# Reshaping a Nanobody Against Quinoa Glutathione Transferase

The target was glutathione transferase from *Chenopodium quinoa*, in a sequence that may be a single domain of the enzyme. The binder was a nanobody, numbered sequentially along its chain. Structures and binding outcomes alike were computed from modelled interfaces, not measured.

Target sequence: MANIVVWMEVKAHRFDPIATKLIHELLFTDFFGKEIDNAFVEENEAQLAKVLDVYKARLAMSKYLACKYFTLADLDHMPALQYLMRTKVKQLIDERPHVSAWCKDGLTRLAWEKVWALQEKRLKWLN

Starting nanobody: QVQLVESGGGLVQPRGSLRLSCAASGFTFSSASMSWYRQAPGKEREMVSTIYIRGGRTNYSDSVKGRFTISRDNAKNTVYLHMNSLKPEDTAVYYCNAFGLFLSPWGQGTQVTVSS

Structure prediction before any mutation:
Amino acid sequence: MANIVVWMEVKAHRFDPIATKLIHELLFTDFFGKEIDNAFVEENEAQLAKVLDVYKARLAMSKYLACKYFTLADLDHMPALQYLMRTKVKQLIDERPHVSAWCKDGLTRLAWEKVWALQEKRLKWLN
Amino acid sequence: QVQLVESGGGLVQPRGSLRLSCAASGFTFSSASMSWYRQAPGKEREMVSTIYIRGGRTNYSDSVKGRFTISRDNAKNTVYLHMNSLKPEDTAVYYCNAFGLFLSPWGQGTQVTVSS
């Protein structure tokens, strides 16, 4: 229980701010009639790489972030990871085999795929 | 838990002005684009305006361009909609939402009524 809360806090304070910036700049910038700011992307990619190195170290020792089982601590990351894997940021995840395996494990779960389909419908009407 | 609380609506005469506010919590506000939507009776919810995470980048629907201004205060976790030159067609419940946030809930909204 305590490890779940710890990793949810890591997600909220370390992972999310960087991931969300990359998602918005890489996927949604053209909605504002602007071009991608490559310097902004490069800065946030470097920061994300540092966060992923912490995840790499943890996932080398445990199949999932908080414990040996898939928990809310892992699930919380899946929305951002679903977006990021559609961008060039995918490379940062794929070059870290334990992080990549963890990401693929979460994103291919049937329950996750059903829930993500609901988000896809929401995004289509925004276009 | 994501919460979005809209306020500032009311009854206003045509050509009047209102400022809507949206207090946000449960996510990193400064890293999220924020949007205003509205839903008139019998119509689907439509996007009104969006403000990007940085740099003052904005988007407006054609029906509100030049009349509405979106802004944000990251220190207060608040997004605003300044509405000028209001028309009866602007009558709706106004909602804020984080653009692209996974399955973000809707708040109760704030009613704007422009009397004819």

In the starting model, the binder lay across a mostly helical face of the target. Its CDR2 loop sat over the target's His24, Glu25, Phe31 and Phe32. Binder Arg54 and Arg57 formed salt bridges with acidic target residues, while binder Tyr52 hydrogen-bonded to Glu25. The CDR3 loop reached a second, greasier area, where binder Phe102 nestled among the target's Pro79, Trp112, Val115, Trp116 and Gln119. Binder Phe99 bridged the two areas, touching the target's Phe28, Phe31 and Leu126.

Each mutant below was built on the running best, which at first was this starting design.

## Tyrosine 52 to asparagine, leucine 101 to phenylalanine, phenylalanine 102 to tyrosine

Binder Tyr52, in CDR2, packed against the target's His24 and Phe32 and hydrogen-bonded to Glu25. In CDR3, Leu101 only grazed the target's Gln119, whereas Phe102 filled the pocket around Trp112 and Trp116.

Binding after these three changes was predicted to be far weaker, so the running best stood. The mutant's model was too uncertain to assign new contacts. The swaps put a smaller side chain at 52 and a hydroxyl in a largely non-polar pocket at 102, and either may have hurt; the trio cannot be separated.

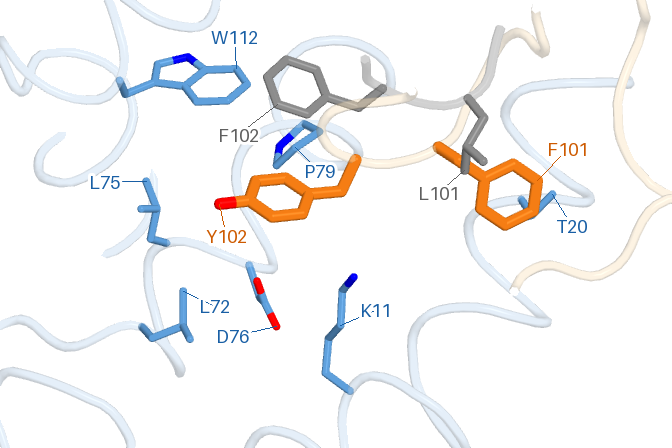
Phenylalanine 102 to tyrosine and leucine 101 to phenylalanine, with the old side chains in gray, the new ones in orange and target residues including Pro79 and Trp112 in blue. Here and below, any dashes link polar atoms that lie close in one sampled model; the text goes by what most predictions agree on, which may be fewer bonds.

## Arginine 57 to asparagine, phenylalanine 99 to tyrosine, leucine 103 to isoleucine

Binder Arg57, in CDR2, held a salt bridge with the target's Glu25 and lay along Phe32 and Lys34. Phe99 touched the target's Phe28, Phe31 and Leu126. Leu103, also in CDR3, packed against Leu118 and Gln119, with a backbone hydrogen bond to Gln119.

This trio was evaluated for its effect on binding to the target, and the predicted call was unfavorable. The running best was kept. No dependable set of new contacts emerged. Asparagine carries no charge, so the salt bridge to Glu25 could not survive, which probably contributed.

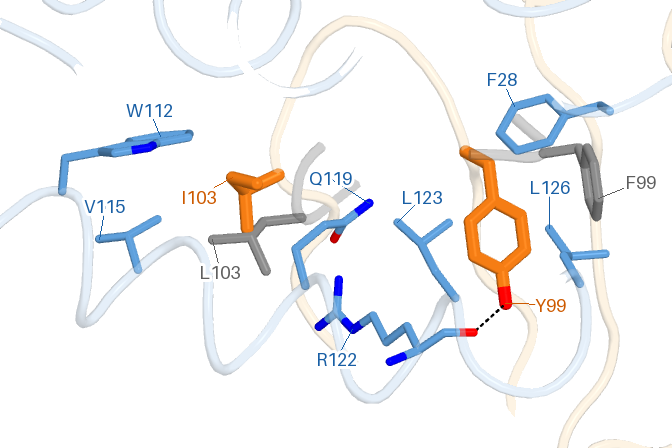
Phenylalanine 99 to tyrosine and leucine 103 to isoleucine, near target residues Phe28, Trp112, Gln119 and Leu126.

## Phenylalanine 99 to methionine, glycine 100 to threonine

Here Phe99, with its contacts to the target's Phe28, Phe31 and Leu126, was changed together with its CDR3 neighbor Gly100, whose backbone hydrogen-bonded to the target's Tyr83.

Carrying both changes, the binder was predicted to form a weaker interaction with the target than the running best did, and neither was carried forward. The model did not settle the replacements' contacts. Threonine adds bulk where glycine had none, which may have disturbed the loop, but the pair leaves methionine's own effect open.

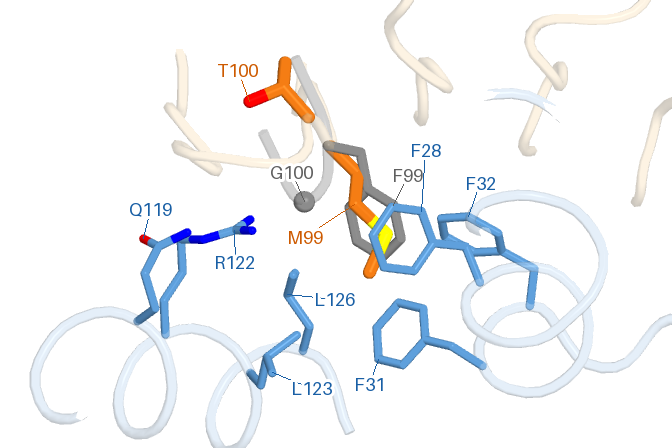
Phenylalanine 99 to methionine and glycine 100 to threonine, beside target residues Phe28, Phe31, Phe32 and Leu126.

## Leucine 101 to lysine

This mutant held a single change, in the middle of CDR3. Leu101 made only slight contact with the target's Gln119.

With lysine at 101, the association of this binder with the target seemed, by prediction, to deteriorate badly, and leucine was retained. Lysine's contacts could not be read with confidence. So slight a lost contact does not explain so large a drop; a likelier cause is the cost of placing a positive charge beside a largely non-polar surface.

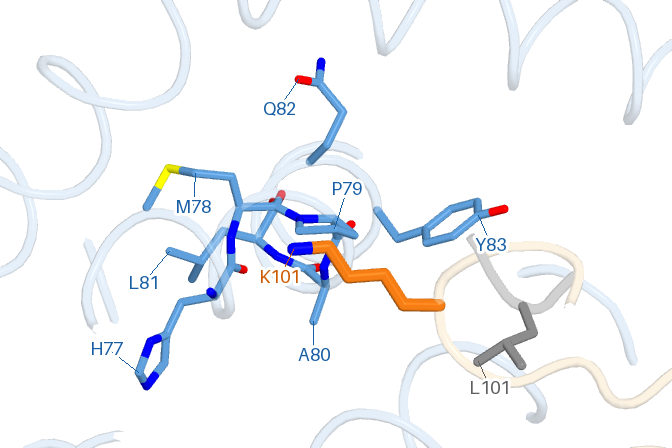
Leucine 101 to lysine, laid onto the earlier design's pose near target residues Pro79, Ala80 and Tyr83.

## Serine 33 to glutamine, phenylalanine 102 to leucine, leucine 103 to isoleucine

Binder Ser33, in CDR1, lightly brushed the target's His24 and Phe32. Phe102 occupied the tryptophan-lined pocket, and Leu103 sat against the target's Leu118 and Gln119.

Under this triple variant, interaction with the target was predicted to be strongly disfavoured, leaving the running best unchanged. The new contacts remained unclear. Leucine is greasy but lacks an aromatic ring, so a poorer match to the target's tryptophans is plausible, though any of the three changes could have been at fault.

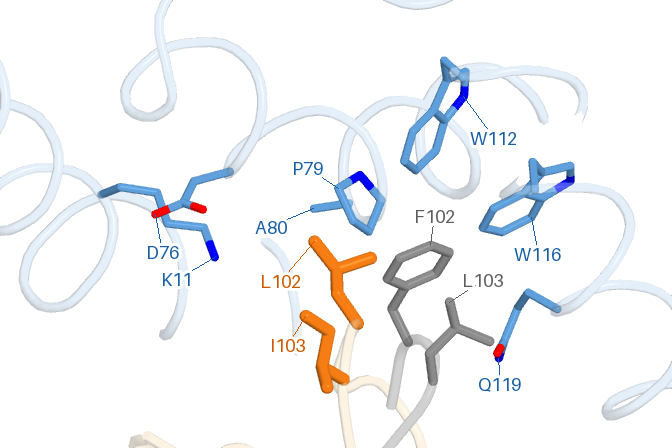
Phenylalanine 102 to leucine and leucine 103 to isoleucine, laid onto the earlier design's pose near target residues Pro79, Trp112, Trp116 and Gln119.

## Serine 33 to glutamine

The same CDR1 change was then made alone, replacing a small residue that skimmed the target's His24 and Phe32.

Binding after this change was predicted to be far weaker, and serine stayed. This isolates the substitution: glutamine at 33 was enough for a large predicted loss without any change in CDR3. Its contacts were not resolved, but a longer polar side chain probably crowded a spot where serine fitted closely.

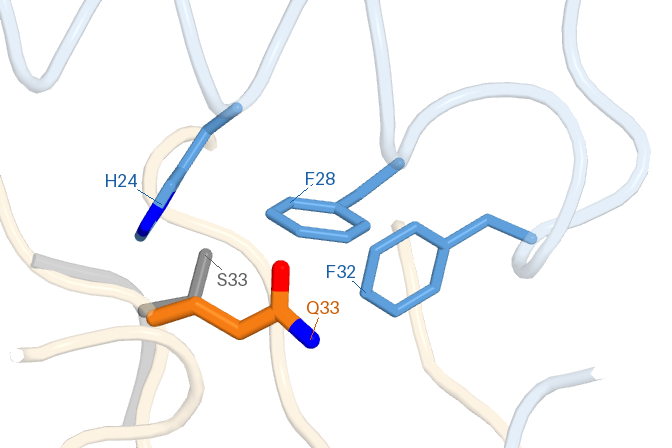
Serine 33 to glutamine, beside target residues His24, Phe28 and Phe32.

## Glycine 100 to threonine, leucine 101 to lysine

Both changes had appeared before, but not together. Gly100 supplied a backbone hydrogen bond to the target's Tyr83, and Leu101 lay next to it with little contact of its own.

The pair was evaluated for its effect on binding to the target, and the predicted call was strongly unfavorable. The running best remained. No trustworthy contacts could be listed for either new residue. Lysine 101 alone had already produced a large predicted loss, so its charge is a sufficient explanation, and the pair says little about threonine.

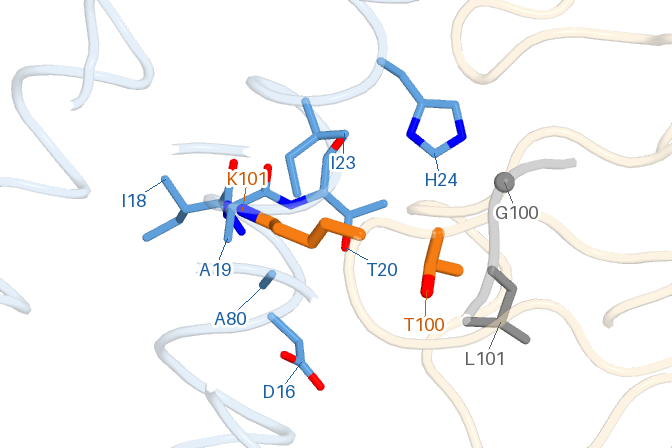
Leucine 101 to lysine and glycine 100 to threonine, laid onto the earlier design's pose near target residues Ile23, His24 and Ala80.

## Alanine 32 to asparagine, phenylalanine 102 to glutamine

Binder Ala32, in CDR1, had only a faint contact with the target's His24. Phe102 was again the deeply engaged residue, surrounded by Pro79, Trp112, Val115, Trp116 and Gln119 of the target.

Carrying this pair, the binder was predicted to interact with the target more weakly than the running best, so both original residues were kept. The replacements could not be placed reliably. Glutamine is polar and has no ring, a poor substitute for phenylalanine in this pocket, although asparagine 32 may have shared in the loss.

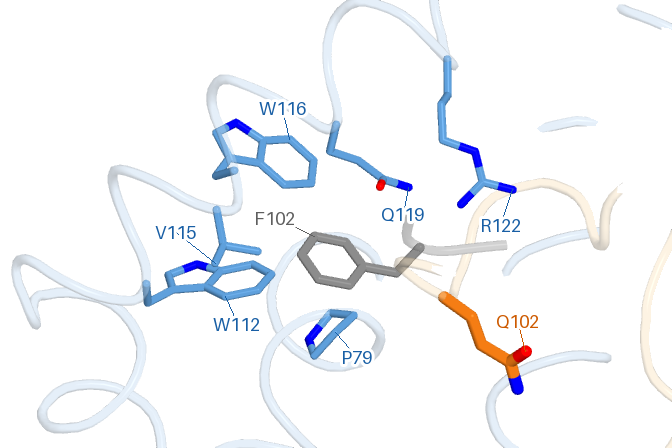
Phenylalanine 102 to glutamine, among target residues Pro79, Trp112, Val115 and Trp116.

## Isoleucine 53 to alanine

Binder Ile53, in CDR2, packed against the target's His24. This mutant trimmed it to alanine and altered nothing else.

With alanine at 53, the association of this binder with the target seemed, by prediction, to deteriorate greatly, and isoleucine was kept. Alanine's contacts were left undetermined. The smaller side chain offers less non-polar surface to His24, a reasonable partial explanation, though one contact hardly accounts for the size of the drop.

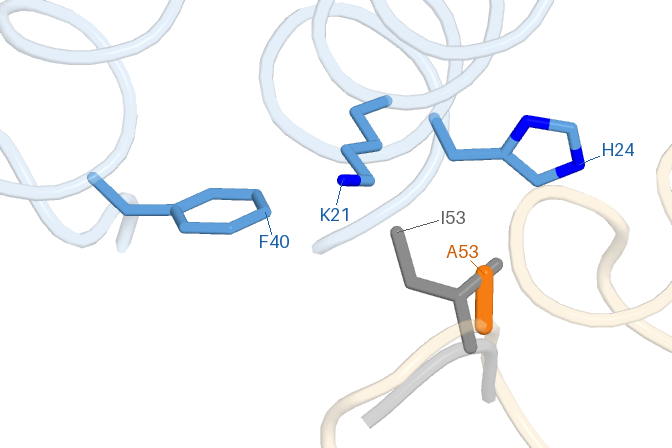
Isoleucine 53 to alanine, laid onto the earlier design's pose near target residues Lys21, His24 and Phe40.

## Serine 31 to valine, arginine 57 to glycine, phenylalanine 102 to proline

Binder Ser31, in CDR1, lightly touched the target's Thr20 and His24. Arg57 formed its salt bridge with Glu25, and Phe102 filled the aromatic pocket.

Under this variant, interaction with the target was predicted to be strongly disfavoured, and the running best was untouched. The model gave no firm replacement contacts. Glycine removes the charge facing Glu25 and proline removes the aromatic ring, so two important contacts were probably lost together; their shares cannot be divided.

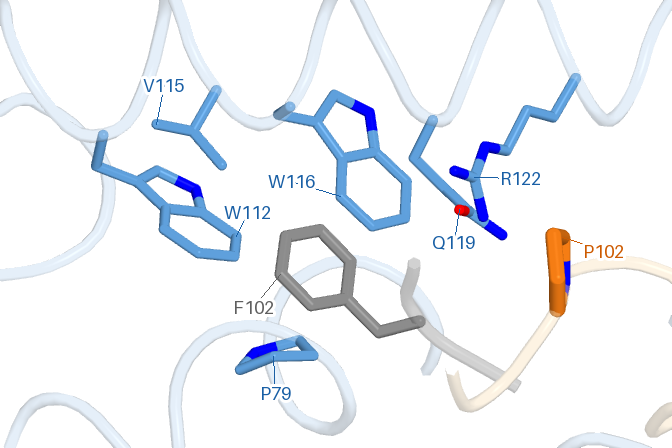
Phenylalanine 102 to proline, near target residues Pro79, Trp112, Trp116 and Gln119.

## Arginine 54 to tyrosine, asparagine 59 to phenylalanine, phenylalanine 99 to methionine

Binder Arg54, in CDR2, held salt bridges with the target's Glu25 and Asp37 and packed on Phe40. Asn59 packed on Phe31 and Phe32 and hydrogen-bonded to the backbone of Phe31. Phe99 touched Phe28, Phe31 and Leu126.

Binding after these changes was predicted to be stronger, and all three were carried forward in a new running best. The binder shifted on the target. Tyr54 packed on the target's Lys21, His24 and Phe40 and hydrogen-bonded to Glu25; Phe59 packed on Thr29 and Lys34; Met99 packed on Phe28 and Phe32. Binder Tyr52 gave up its Glu25 hydrogen bonds for one to the backbone of Thr29. The larger aromatic surface in CDR2 may have compensated for the lost salt bridges, but no single change can take the credit.

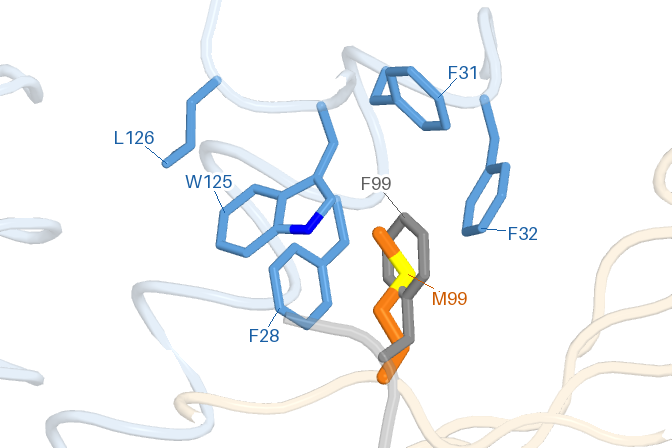
Phenylalanine 99 to methionine, near target residues Phe28, Phe31, Phe32 and Leu126.

## Isoleucine 53 to proline

In the shifted pose, binder Ile53 made only marginal contact with the target's Thr20. Proline replaced it as the sole change.

The change was evaluated for its effect on binding to the target, and the predicted call was favorable, so proline joined the running best. Pro53 packed on the target's Thr20 and His24. Nearby, the backbone of binder Ser31 gained a hydrogen bond to His24, and Tyr52 packed on Phe32, while Tyr54 lost its contacts with His24, Glu25 and Phe40. Fuller non-polar contact at 53 probably helped, offsetting those losses.

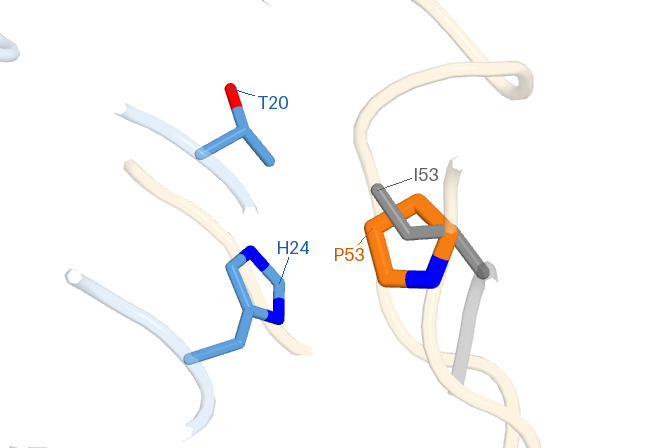
Isoleucine 53 to proline, beside target residues Thr20 and His24.

## Tyrosine 52 to methionine, glycine 100 to leucine

Binder Tyr52 now packed on the target's His24 and Phe32, with hydrogen bonds to Thr29 and to the backbones of His24 and Thr29. Gly100 made a backbone hydrogen bond to Arg122.

Carrying both changes, the binder was predicted to form a stronger interaction with the target than the running best did, and both were adopted. Met52 exchanged the hydrogen bonds for packing on His24, Thr29 and Phe32. Leu100 itself barely met the target, but neighboring Leu101 gained packing on Ile23 and a backbone hydrogen bond to Tyr83. These non-polar gains may have outweighed the lost polar contacts; the two changes remain unseparated.

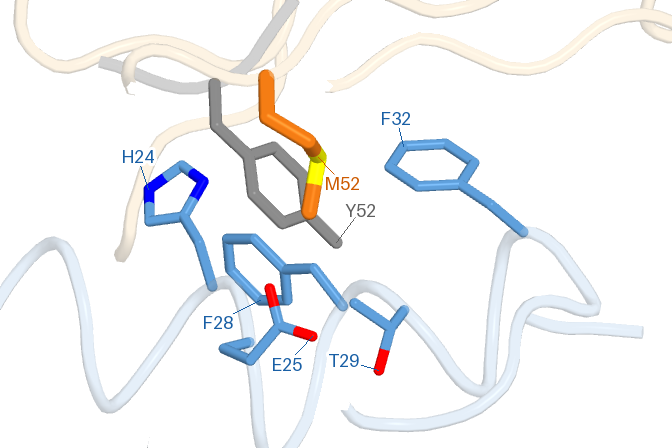
Tyrosine 52 to methionine, near target residues His24, Thr29 and Phe32.

## Arginine 57 to lysine, leucine 103 to methionine, serine 104 to valine

Binder Arg57 packed on and salt-bridged the target's Glu25, and also hydrogen-bonded to the backbone of Glu35. Leu103 and Ser104 had only slight contact with Arg122.

With these changes, the association of this binder with the target seemed, by prediction, to deteriorate, and none was kept. Lys57 retained the salt bridge but not the hydrogen bond to Glu35. Met103 gained a backbone hydrogen bond to Gln119, and Val104 packed on Arg122 and Leu126. Meanwhile, unchanged Phe102 lost its packing on Tyr83 and Trp116. That weaker aromatic contact probably mattered, though its cause within the trio is unknown.

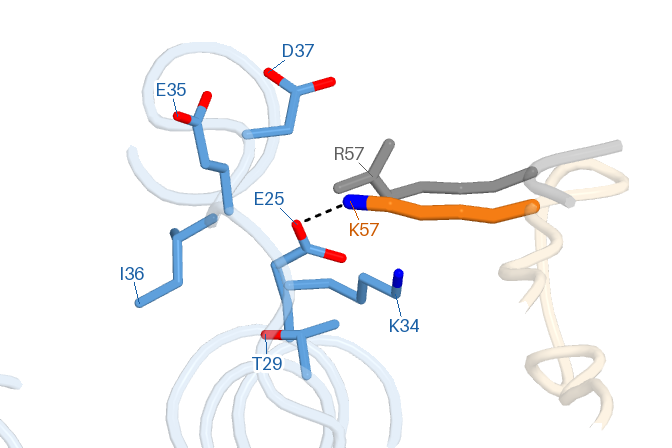
Arginine 57 to lysine, near target residues Glu25, Lys34 and Glu35.

## Threonine 50 to valine, phenylalanine 59 to valine, phenylalanine 102 to alanine

In CDR2, binder Thr50 packed on the target's Phe32, and Phe59 on Phe32 and Lys34. In CDR3, Phe102 packed on Pro79, Tyr83, Trp112, Val115, Trp116 and Gln119.

Under this variant, interaction with the target was predicted to be strongly disfavoured, so the running best was retained. Val50 kept its contact with Phe32, while Val59 kept only Lys34. Ala102 lost all the pocket packing, leaving a backbone hydrogen bond to Arg122. The missing aromatic bulk at 102 is the likeliest main cause, though the changes were not tested apart.

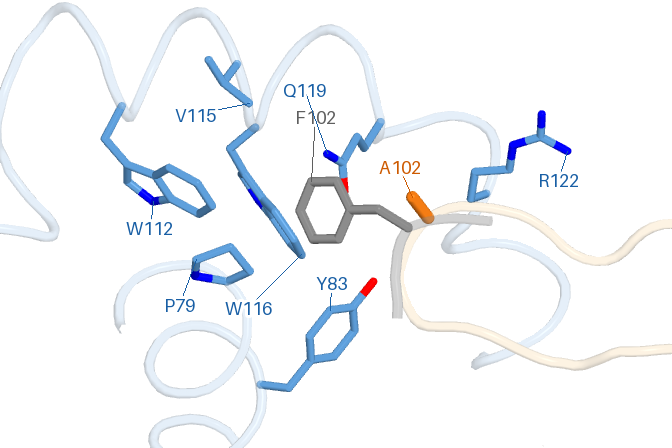
Phenylalanine 102 to alanine, among target residues Pro79, Tyr83, Trp112 and Trp116.

## The final design

The overall best carried tyrosine 54, phenylalanine 59, methionine 99, proline 53, methionine 52 and leucine 100. It was predicted to bind far more strongly than the starting design, through a confidently modelled interface.

Final nanobody: QVQLVESGGGLVQPRGSLRLSCAASGFTFSSASMSWYRQAPGKEREMVSTIMPYGGRTFYSDSVKGRFTISRDNAKNTVYLHMNSLKPEDTAVYYCNAMLLFLSPWGQGTQVTVSS

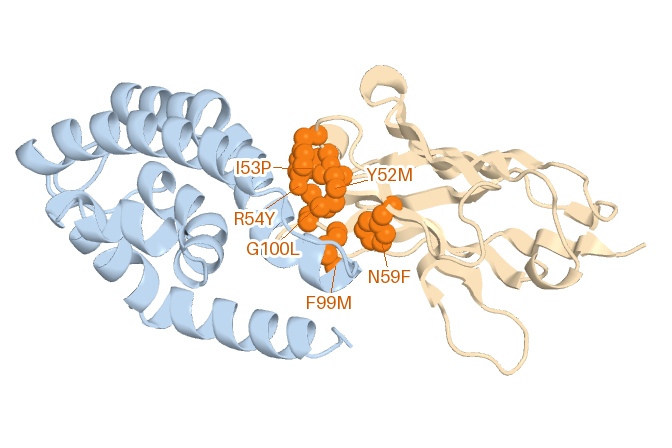
The whole final complex, with the target in pale blue, the binder in pale orange and the side chains that differ from the start as orange spheres.

## What this target wants from a binder

The predictions favor a large aromatic residue at binder position 102, set among the target's Pro79, Tyr83, Trp112, Val115 and Trp116. Tyrosine, leucine, glutamine, proline and alanine all appeared there in weaker mutants, though always with other changes. Beside it, position 101 favors leucine: lysine alone was costly, and phenylalanine appeared only in a losing trio.

Over the target's His24 and Phe32, the predictions favor a small serine at 33 and non-polar bulk at 53, where proline improved on isoleucine and alanine fell short. Methionine at 52, tyrosine at 54 and phenylalanine at 59 suit this area too, but each arrived in company. Methionine at 99 is less certain, having appeared in both a losing pair and a winning trio. At 100, leucine came with a gain and threonine only with losses, again in combination.

Arginine at 57 answers the target's acidic Glu25 and also reaches Glu35. Asparagine, glycine and lysine there all accompanied losses. The pattern to avoid is charge at 101, crowding at 33, and anything that empties the aromatic pocket at 102.